Researcher: The target is a glutaredoxin domain-containing protein from unclassified Nitrospirota.

Target sequence: MILYSTDWCPQCKKAKAYLDSLGVSLVEYDVDADEAKRAEMLEKSKGSRGVPLIDVEGIIIRGNNQAAIKKAVEKKRNPE

Starting antibody Fv, numbered sequentially along each chain: VH: QVQLVQSGSELKKPGASVKVSCKASGYSITYSRTNWVRQAPGQGLEWMGWIYEFYRMATYAQGFTGRFVFSLDTSVSTAYLQISSLKAEDTAVYYCARIKTIPIESGSVTSKMDVWGQGTTVTVSS VL: DIQMTQSPSTLSASVGDRVTITCRASQSDDNYFAWYQQKPGKAPKLLIYKATTLQSGVPSRFSGSGSGTEFTLTISSLQPDDFATYYCQQLYGIPTTFGQGTKLEIK

Predicted structure:
């Protein structure tokens, strides 16, 4: 599971805390520090510049949408 | 080379407006935060806020949420500070500065204000 | 807001002296702590970032130390070019805040 974030972003901090509470394995990239990961974020979001962007094993979630995050995590834990 | 070059000093009367420019060269102002810092005569440094074009957002410190407006023109790589309804207490040197965010060991990052404009003196007097 | 308390406000010293300037932050992160030098009529110049890392081109007589809530800038052997005002800054919180400054004067 991947979190694209910045250090000045309050919603990114909240999203990280929420993801930690779900017990998921998380990789975090700071897109101000890493130009390649900024480009990767833009590709996954189809040009949306907003942070956070969360990639739940291919399910792309824009912003700290905790309901969507939970639904995506549950879907990947219980595939059909 | 990386630099920020500001517009020249301004002498204004109370009630007027001023627009200070800050031109960046050697880097893209789109992908970094451009800060504004005020220094009144004989005083310390006071952070006013920043503008970040990539996210199309600006953040203003408390006390700067009214008459102070940050803007940016990426076609000329220039940031602007506009102050309206000028008051004598707005007399100060105004600096622009970028924040650069870089990775460090263990996947953490650090940030620094490594490049500053030379400053623009705005004097407001009757 | 993160409060920054810098001391002393004024420091008199002679060429060759070892001087220290202290800054206390109400909250801190070493990765977001910096020191600046400012001479009259000039912009601040970054000396130290990440609490202890020298900015490129800064003489090695400058050093930063400290962690947690207390940080120190040290000049090991004061040179004539070092008489200036020094500021600490935290960039951890928003707003970012500066210390009130320390004016280093010739004794």
């Amino acid at each position: 599971m991947i979190l694209y974030s910045t250090d000045w972003c309050p919603q990114c901090k909240k999203a990280k805390a929420y993801l930690d509470s779900l017990g998921v394995s998380l990789v975090e990239y700071d897109v101000d520090a890493d130009e390649a990961k900024r480009a990767e974020m833009l590709e996954k979001s189809k040009g949306s510049r907003g942070v956070p962007l969360i990639d739940v094993e291919g399910i792309i979630i824009r912003g700290n949408n905790q309901a969507a995050i939970k639904k995506a995590v549950e879907k990947k834990r219980n595939p059909e | 080379q990386v630099q920020l070059v500001q517009s020249g000093s301004e002498l204004k009367k109370p009630g007027a407006s001023v627009k200070v420019s800050c031109k960046a060269s050697g880097y893209s102002i789109t992908y970094s935060r451009t800060n504004w810092v005020r220094q009144a005569p004989g005083q310390g440094l006071e952070w006013m806020g920043w503008i970040y074009e990539f996210y199309r957002m600006a953040t203003y410190a408390q006390g700067f949420t009214g008459r102070f407006v940050f803007s940016l023109d990426t076609s000329v790589s220039t940031a602007y500070l506009q102050i309206s309804s000028l008051k004598a207490e707005d007399t100060a040197v105004y600096y622009c500065a970028r924040i650069k965010t870089i990775p460090i060991e263990s996947g953490s990052v650090t940030s620094k204000m490594d490049v500053w404009g030379q400053g623009t003196t705005v004097t407001v007097s009757s | 807001d993160i409060q920054m308390t810098q001391s002393p406000s004024t420091l008199s010293a002679s060429v060759g002296d070892r001087v220290t300037i202290t800054c206390r932050a109400s909250q801190s992160d070493d990765n977001y702590f910096a020191w600046y030098q400012q001479k009259p009529g000039k912009a601040p110049k970054l000396l130290i970032y990440k609490a202890t890392t020298l900015q490129s081109g800064v003489p090695s007589r400058f050093s930063g130390s400290g962690s947690g809530t207390e940080f120190t800038l040290t000049i090991s052997s004061l040179q004539p070019d070092d008489f200036a005002t020094y500021y600490c800054q935290q960039l951890y919180g928003i707003p970012t805040t500066f210390g009130q400054g320390t004016k280093l004067e010739i004794k």

Modeller: All structures and effects here are computed predictions, and none has been confirmed by experiment.

Researcher: What does heavy-chain Y52H, in CDR-H2, do?

Modeller: Predicted binding is reduced. Tyr52 lies against the target's Trp8 and Asp32 and forms a hydrogen bond with the aspartate. Histidine keeps the bond, but its smaller ring loses the close fit against both residues, which probably accounts for the drop. The starting design remains the template, the design on which the next step builds.

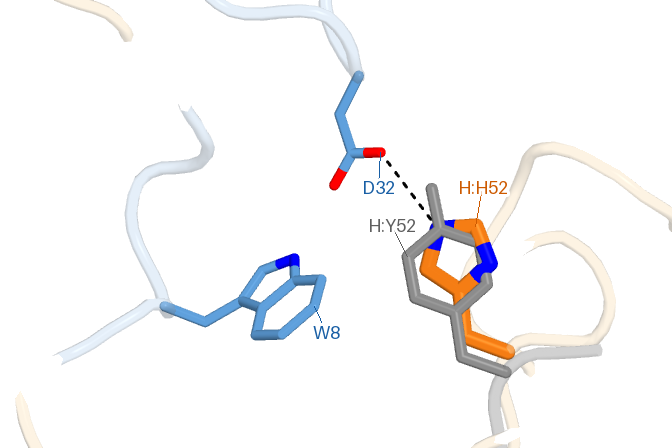
Heavy-chain Y52H near the target's Trp8 and Asp32, with the old side chain gray, the new one orange and target residues blue. Here and below, any dashes link polar atoms that lie close in one sampled model; some don't hold up in repeat predictions, and the text doesn't count them.

Researcher: And heavy-chain V109I, in CDR-H3?

Modeller: It is predicted to impair binding. Valine rests against the target's Asp30, and the longer isoleucine also reaches Asp7. More hydrocarbon beside charged carboxylates may bring little benefit, though the contacts show no clear cause for the loss. Valine stays.

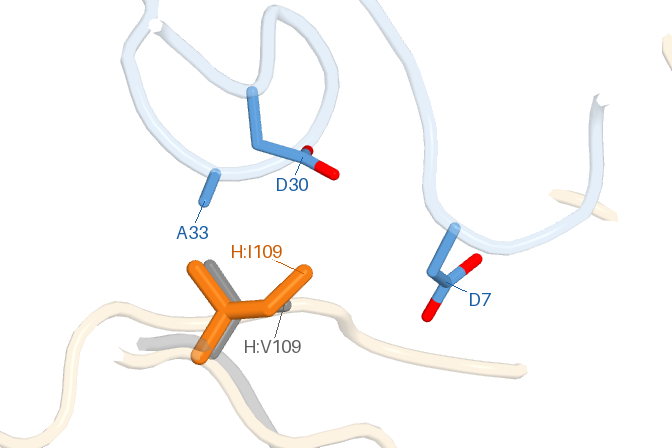
Heavy-chain V109I with the target's Asp7, Asp30 and Ala33.

Researcher: What about heavy-chain Y55F, in CDR-H2?

Modeller: Predicted binding is improved. Tyrosine sits among the target's Trp8, Arg49 and Val51, and phenylalanine keeps those neighbours while adding Thr6. The tyrosine hydroxyl has no evident hydrogen-bond partner on the target, so removing it may let the ring settle in without the cost of burying a polar group. This design becomes the template.

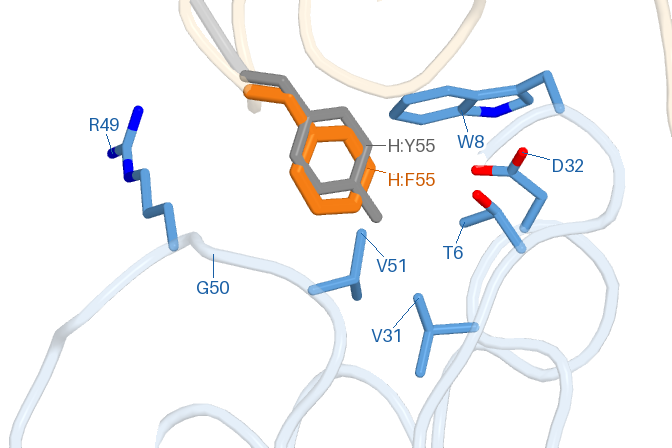
Heavy-chain Y55F among target residues including Thr6, Trp8, Arg49 and Val51.

Researcher: How does heavy-chain Y52H fare on this template?

Modeller: Here predicted binding is essentially unchanged. Histidine again keeps the hydrogen bond to the target's Asp32 and gives up the snug fit against it and Trp8. This time heavy-chain Arg33 gains a salt bridge to Asp32, while heavy-chain Phe55 trades the target's Arg49 for Val31 and Asp32. Heavy-chain Phe54 loses the target's Met41. The rearrangement may offset the smaller ring, but the template keeps Tyr52.

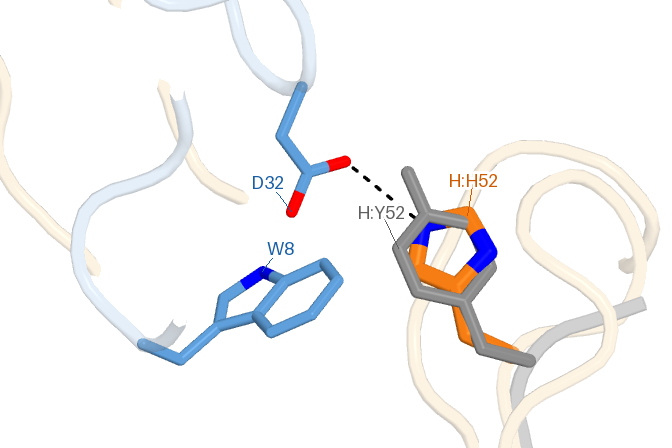
Heavy-chain Y52H beside the target's Trp8 and Asp32.

Researcher: What follows from heavy-chain I102L, in CDR-H3?

Modeller: The design is about as likely to bind, by the model. Either side chain only grazes the target's Ala33, so a change in branching presumably has little to act on. Ile102 is retained.

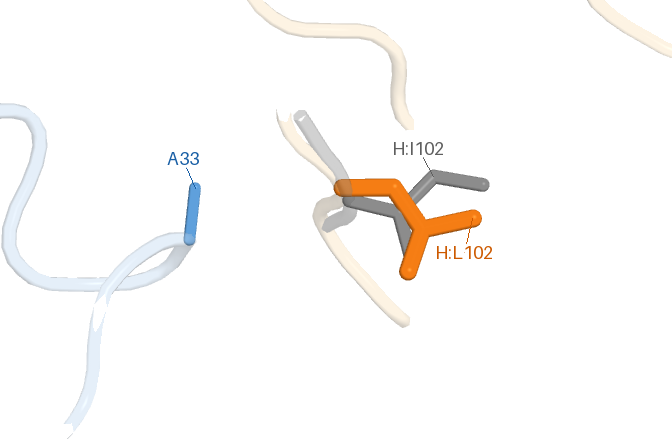
Heavy-chain I102L near the target's Ala33.

Researcher: And heavy-chain F55I?

Modeller: That is expected to be a much weaker binder. Of the ring's target neighbours, isoleucine holds only Trp8, letting go of Thr6, Arg49 and Val51. Heavy-chain Met57 also comes off Trp8. A new salt bridge from heavy-chain Glu53 to Arg49 and a contact between heavy-chain Val109 and the target's Asp7 do not compensate. The site seems to need a broad, flat ring as well as hydrophobicity, and Phe55 stays.

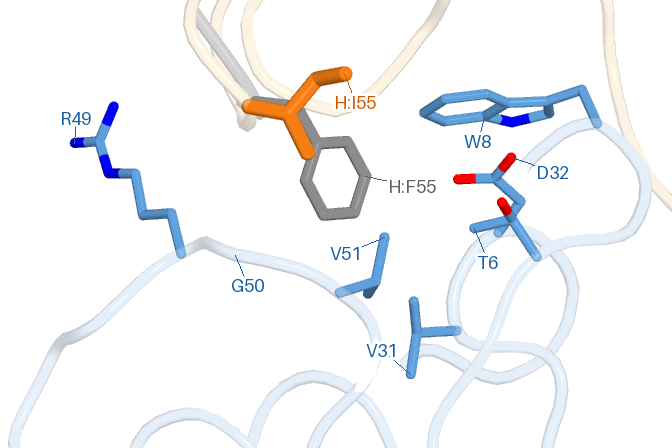
Heavy-chain F55I with target residues including Thr6, Trp8, Arg49 and Val51.

Researcher: What does light-chain P95T, in CDR-L3, do?

Modeller: It is predicted to improve binding. Neither proline nor threonine makes a lasting contact with the target, but the adjacent light-chain Ile94 now meets the target's Pro10, and heavy-chain Val109 reaches Asp7. Proline restricts the backbone, so replacing it may let the loop sit differently, an indirect effect that I can only infer. The template now carries this replacement along with heavy-chain Y55F.

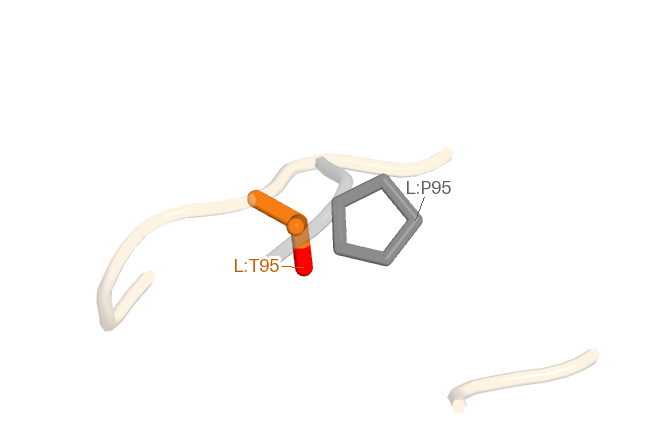
Light-chain P95T, with no target residue close enough to be drawn.

Researcher: How about heavy-chain T101Y, in CDR-H3?

Modeller: Predicted binding is sharply reduced. Tyrosine touches the target's Asp32 and Ala33, just as threonine does, but contacts elsewhere disappear. Heavy-chain Ser111 loses its hydrogen bond to the target's Asp7, heavy-chain Val109 leaves that aspartate, and light-chain Ile94 leaves Pro10. The bulky ring probably pushes the surrounding loops out of position. The template keeps threonine.

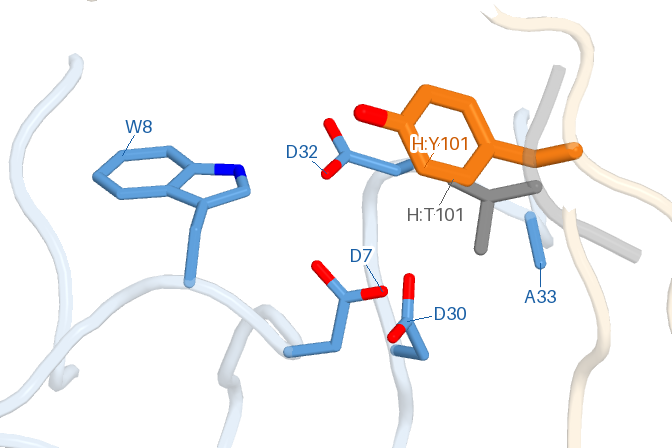
Heavy-chain T101Y with the target's Asp7, Trp8, Asp30, Asp32 and Ala33.

Researcher: What does heavy-chain V109I do now that light-chain Thr95 is present?

Modeller: It again makes the design less likely to bind, by the model. Valine already reaches the target's Asp7 and Asp30, and isoleucine meets the same residues, so the contacts do not explain the difference. A loss on both templates suggests that the extra carbon fits poorly here. Val109 remains.

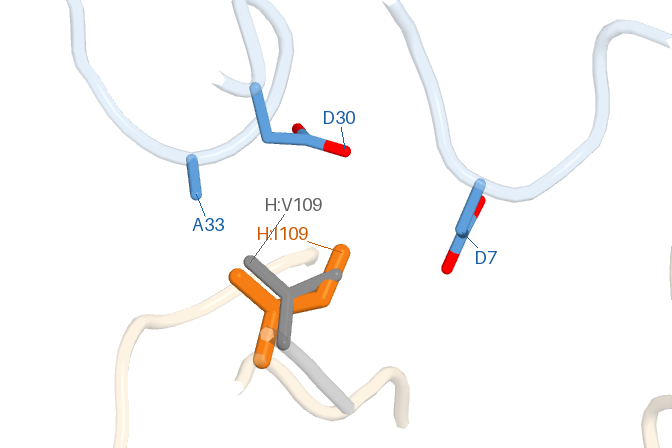
Heavy-chain V109I beside the target's Asp7, Asp30 and Ala33.

Researcher: And heavy-chain I104V, also in CDR-H3?

Modeller: Predicted binding stays about level. Neither residue is in consistent contact with the target, so shortening the side chain appears to cost the interface nothing. The template stays as it is.

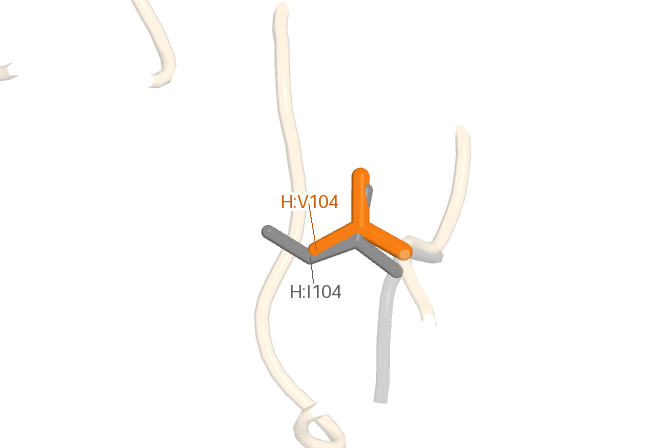
Heavy-chain I104V, with no target residue within drawing range.

Researcher: What happens with light-chain G93M, in CDR-L3?

Modeller: It is expected to be neither a stronger nor a weaker binder. Glycine lies at the fringe of the target's Asp7, Trp8 and Lys13, while methionine extends to Pro10. That is a reasonable nonpolar pairing, but it may be too peripheral to matter. Gly93 is kept.

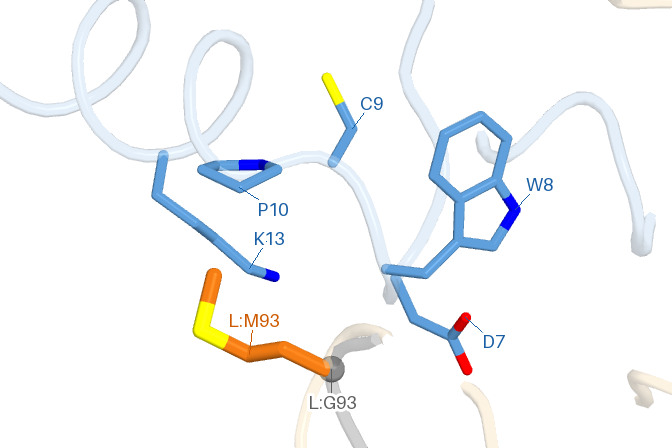
Light-chain G93M with the target's Asp7, Trp8, Cys9, Pro10 and Lys13.

Researcher: What about heavy-chain R56D, in CDR-H2?

Modeller: Predicted binding is much the same. Arg56 places a positive charge near the target's Arg49. Aspartate removes that pairing of like charges but forms no stable contact of its own. The repulsion may be mild to begin with, perhaps because water screens it. The replacement is not carried forward.

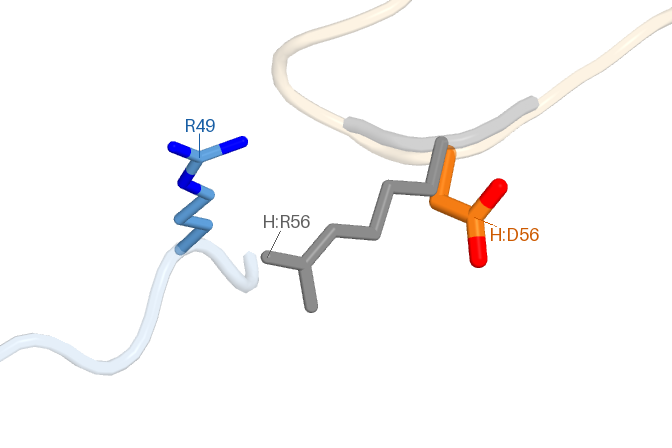
Heavy-chain R56D near the target's Arg49.

Researcher: And heavy-chain Y31D, in CDR-H1?

Modeller: This one is predicted to impair binding. The tyrosine ring lies against the target's Arg38. Aspartate forms a salt bridge with that arginine instead, and heavy-chain Tyr52 gains a hydrogen bond to it. Charged groups pay a price for shedding water, so these polar links may be worth less than an aromatic face against the arginine. Tyr31 stays.

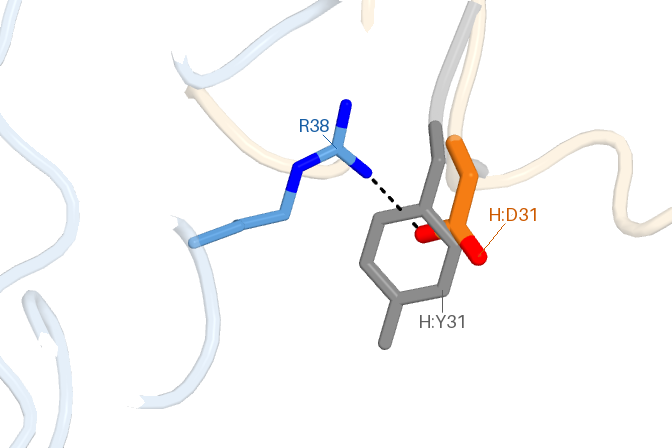
Heavy-chain Y31D beside the target's Arg38.

Researcher: How does heavy-chain P103L, in CDR-H3, turn out?

Modeller: There is no appreciable change in predicted binding. Proline only brushes the target's Ala33, whereas leucine rests on Ala33 and Asp34. Heavy-chain Arg33 switches its salt bridge from the target's Asp7 to Asp32, heavy-chain Thr101 gains a hydrogen bond to Asp32, and heavy-chain Ser111 loses its bond to Asp7. Heavy-chain Phe55 exchanges the target's Arg49 for Val31. The gains and losses seem to cancel, and the template keeps proline.

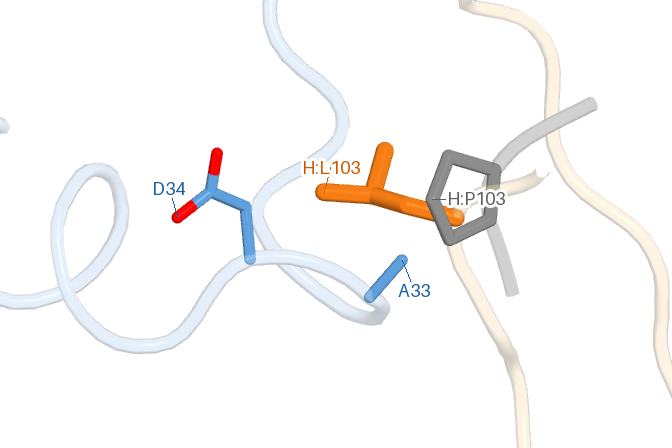
Heavy-chain P103L with the target's Ala33 and Asp34.

Researcher: What does heavy-chain R33F, in CDR-H1, do?

Modeller: The design is far less likely to bind, by the model. Arginine forms a salt bridge with the target's Asp7 and lies against Trp8. With phenylalanine, no reliable bound arrangement emerges, so I cannot describe its contacts. A neutral ring cannot balance the nearby aspartates, which suggests that the charge matters, though shape may too. Arg33 is retained.

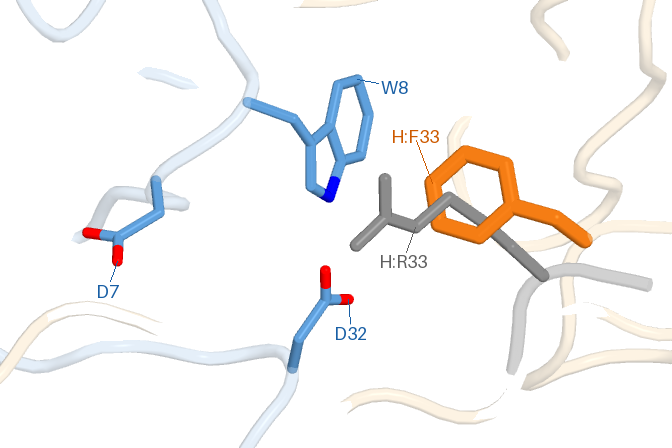
Heavy-chain R33F with the target's Asp7, Trp8 and Asp32.

Researcher: And heavy-chain Y52K?

Modeller: Predicted binding is greatly reduced. Lysine makes a salt bridge with the target's Asp32, and heavy-chain Arg56 is no longer close to the target's Arg49, but the ring's fit against Trp8 and Asp32 is gone. Histidine also loses that fit and does less harm, so a ring of some kind seems to suit this position better than a flexible, charged chain. Tyrosine stays in the template.

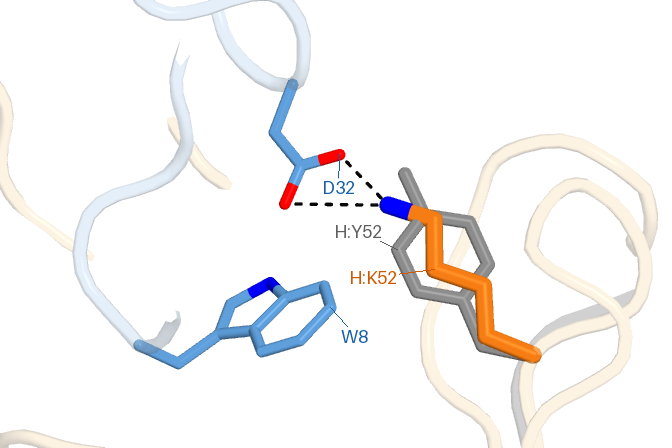
Heavy-chain Y52K beside the target's Trp8 and Asp32.

Researcher: What about heavy-chain R56Y?

Modeller: It is predicted neither to improve nor to impair binding. Where arginine presents a like charge to the target's Arg49, tyrosine leans against that residue and forms a hydrogen bond with it. Since positive, negative and aromatic side chains all fare similarly, this position probably contributes little. The template keeps Arg56.

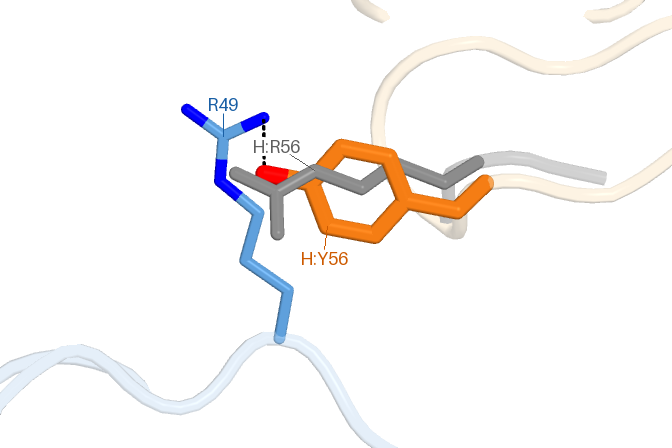
Heavy-chain R56Y next to the target's Arg49.

Researcher: And heavy-chain S28T, in CDR-H1?

Modeller: Predicted binding is effectively unchanged. Neither small polar residue engages the target in a sustained way. Light-chain Ile94 picks up a contact with the target's Trp8, without evident benefit, and Ser28 is kept.

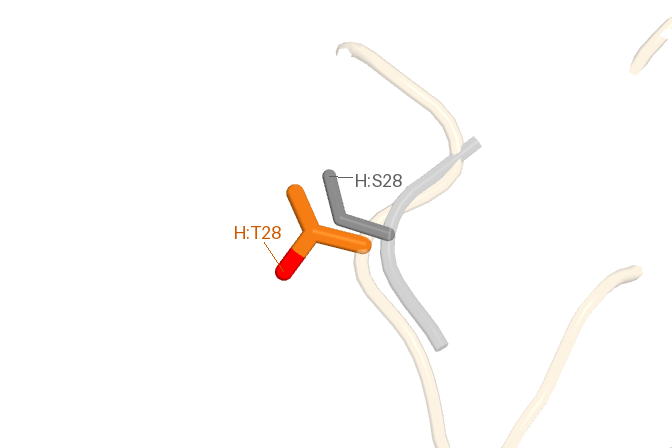
Heavy-chain S28T, with no target residue near enough to be shown.

Researcher: Which design comes out best overall?

Modeller: The template with heavy-chain Y55F and light-chain P95T. It is expected to be a much stronger binder than the starting design, although confidence in its predicted interface is only moderate.

Its sequence is: VH: QVQLVQSGSELKKPGASVKVSCKASGYSITYSRTNWVRQAPGQGLEWMGWIYEFFRMATYAQGFTGRFVFSLDTSVSTAYLQISSLKAEDTAVYYCARIKTIPIESGSVTSKMDVWGQGTTVTVSS VL: DIQMTQSPSTLSASVGDRVTITCRASQSDDNYFAWYQQKPGKAPKLLIYKATTLQSGVPSRFSGSGSGTEFTLTISSLQPDDFATYYCQQLYGITTTFGQGTKLEIK

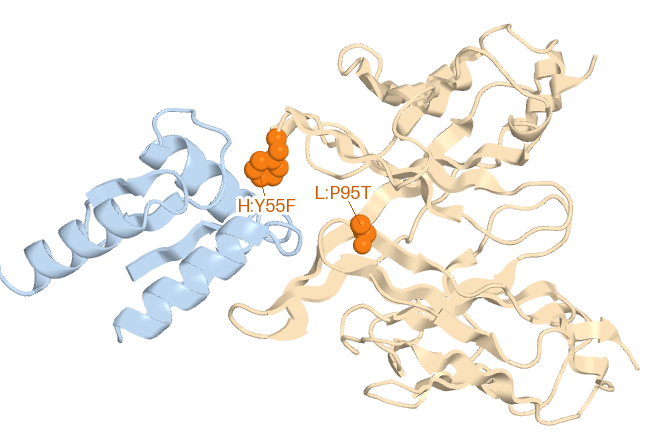
The whole final complex, with the target pale blue, the binder pale orange and the side chains that differ from the start as orange spheres.

Researcher: What does this target want from a binder?

Modeller: The predictions favor an aromatic and nonpolar surround for the target's Trp8, supplied by heavy-chain Trp50, Tyr52, Phe55 and Met57. Phenylalanine does best of the residues tried at heavy-chain position 55, while tyrosine at 52 combines a broad ring with a hydrogen bond to the target's Asp32. Heavy-chain Tyr31 is preferred to aspartate against the target's Arg38. Heavy-chain Phe54 covers the target's Arg38, Met41, Leu42 and Arg49, though no step tests it or heavy-chain Trp50 and Met57.

The target's Asp7 is met by polar partners: heavy-chain Arg33, whose positive charge appears important, and hydrogen bonds from heavy-chain Ser111 and light-chain Tyr32. Compact side chains are favored at heavy-chain positions 101 and 109. Threonine is preferred to proline at light-chain position 95, perhaps because it helps light-chain Ile94 reach the target's Pro10.

The predictions argue against trading interface rings for salt bridges or a branched aliphatic side chain, removing heavy-chain Arg33, or adding bulk beside the target's aspartates at heavy-chain positions 101 and 109. Extra contacts at the margins, as at heavy-chain 56 and 103 or light-chain 93, bring no predicted gain.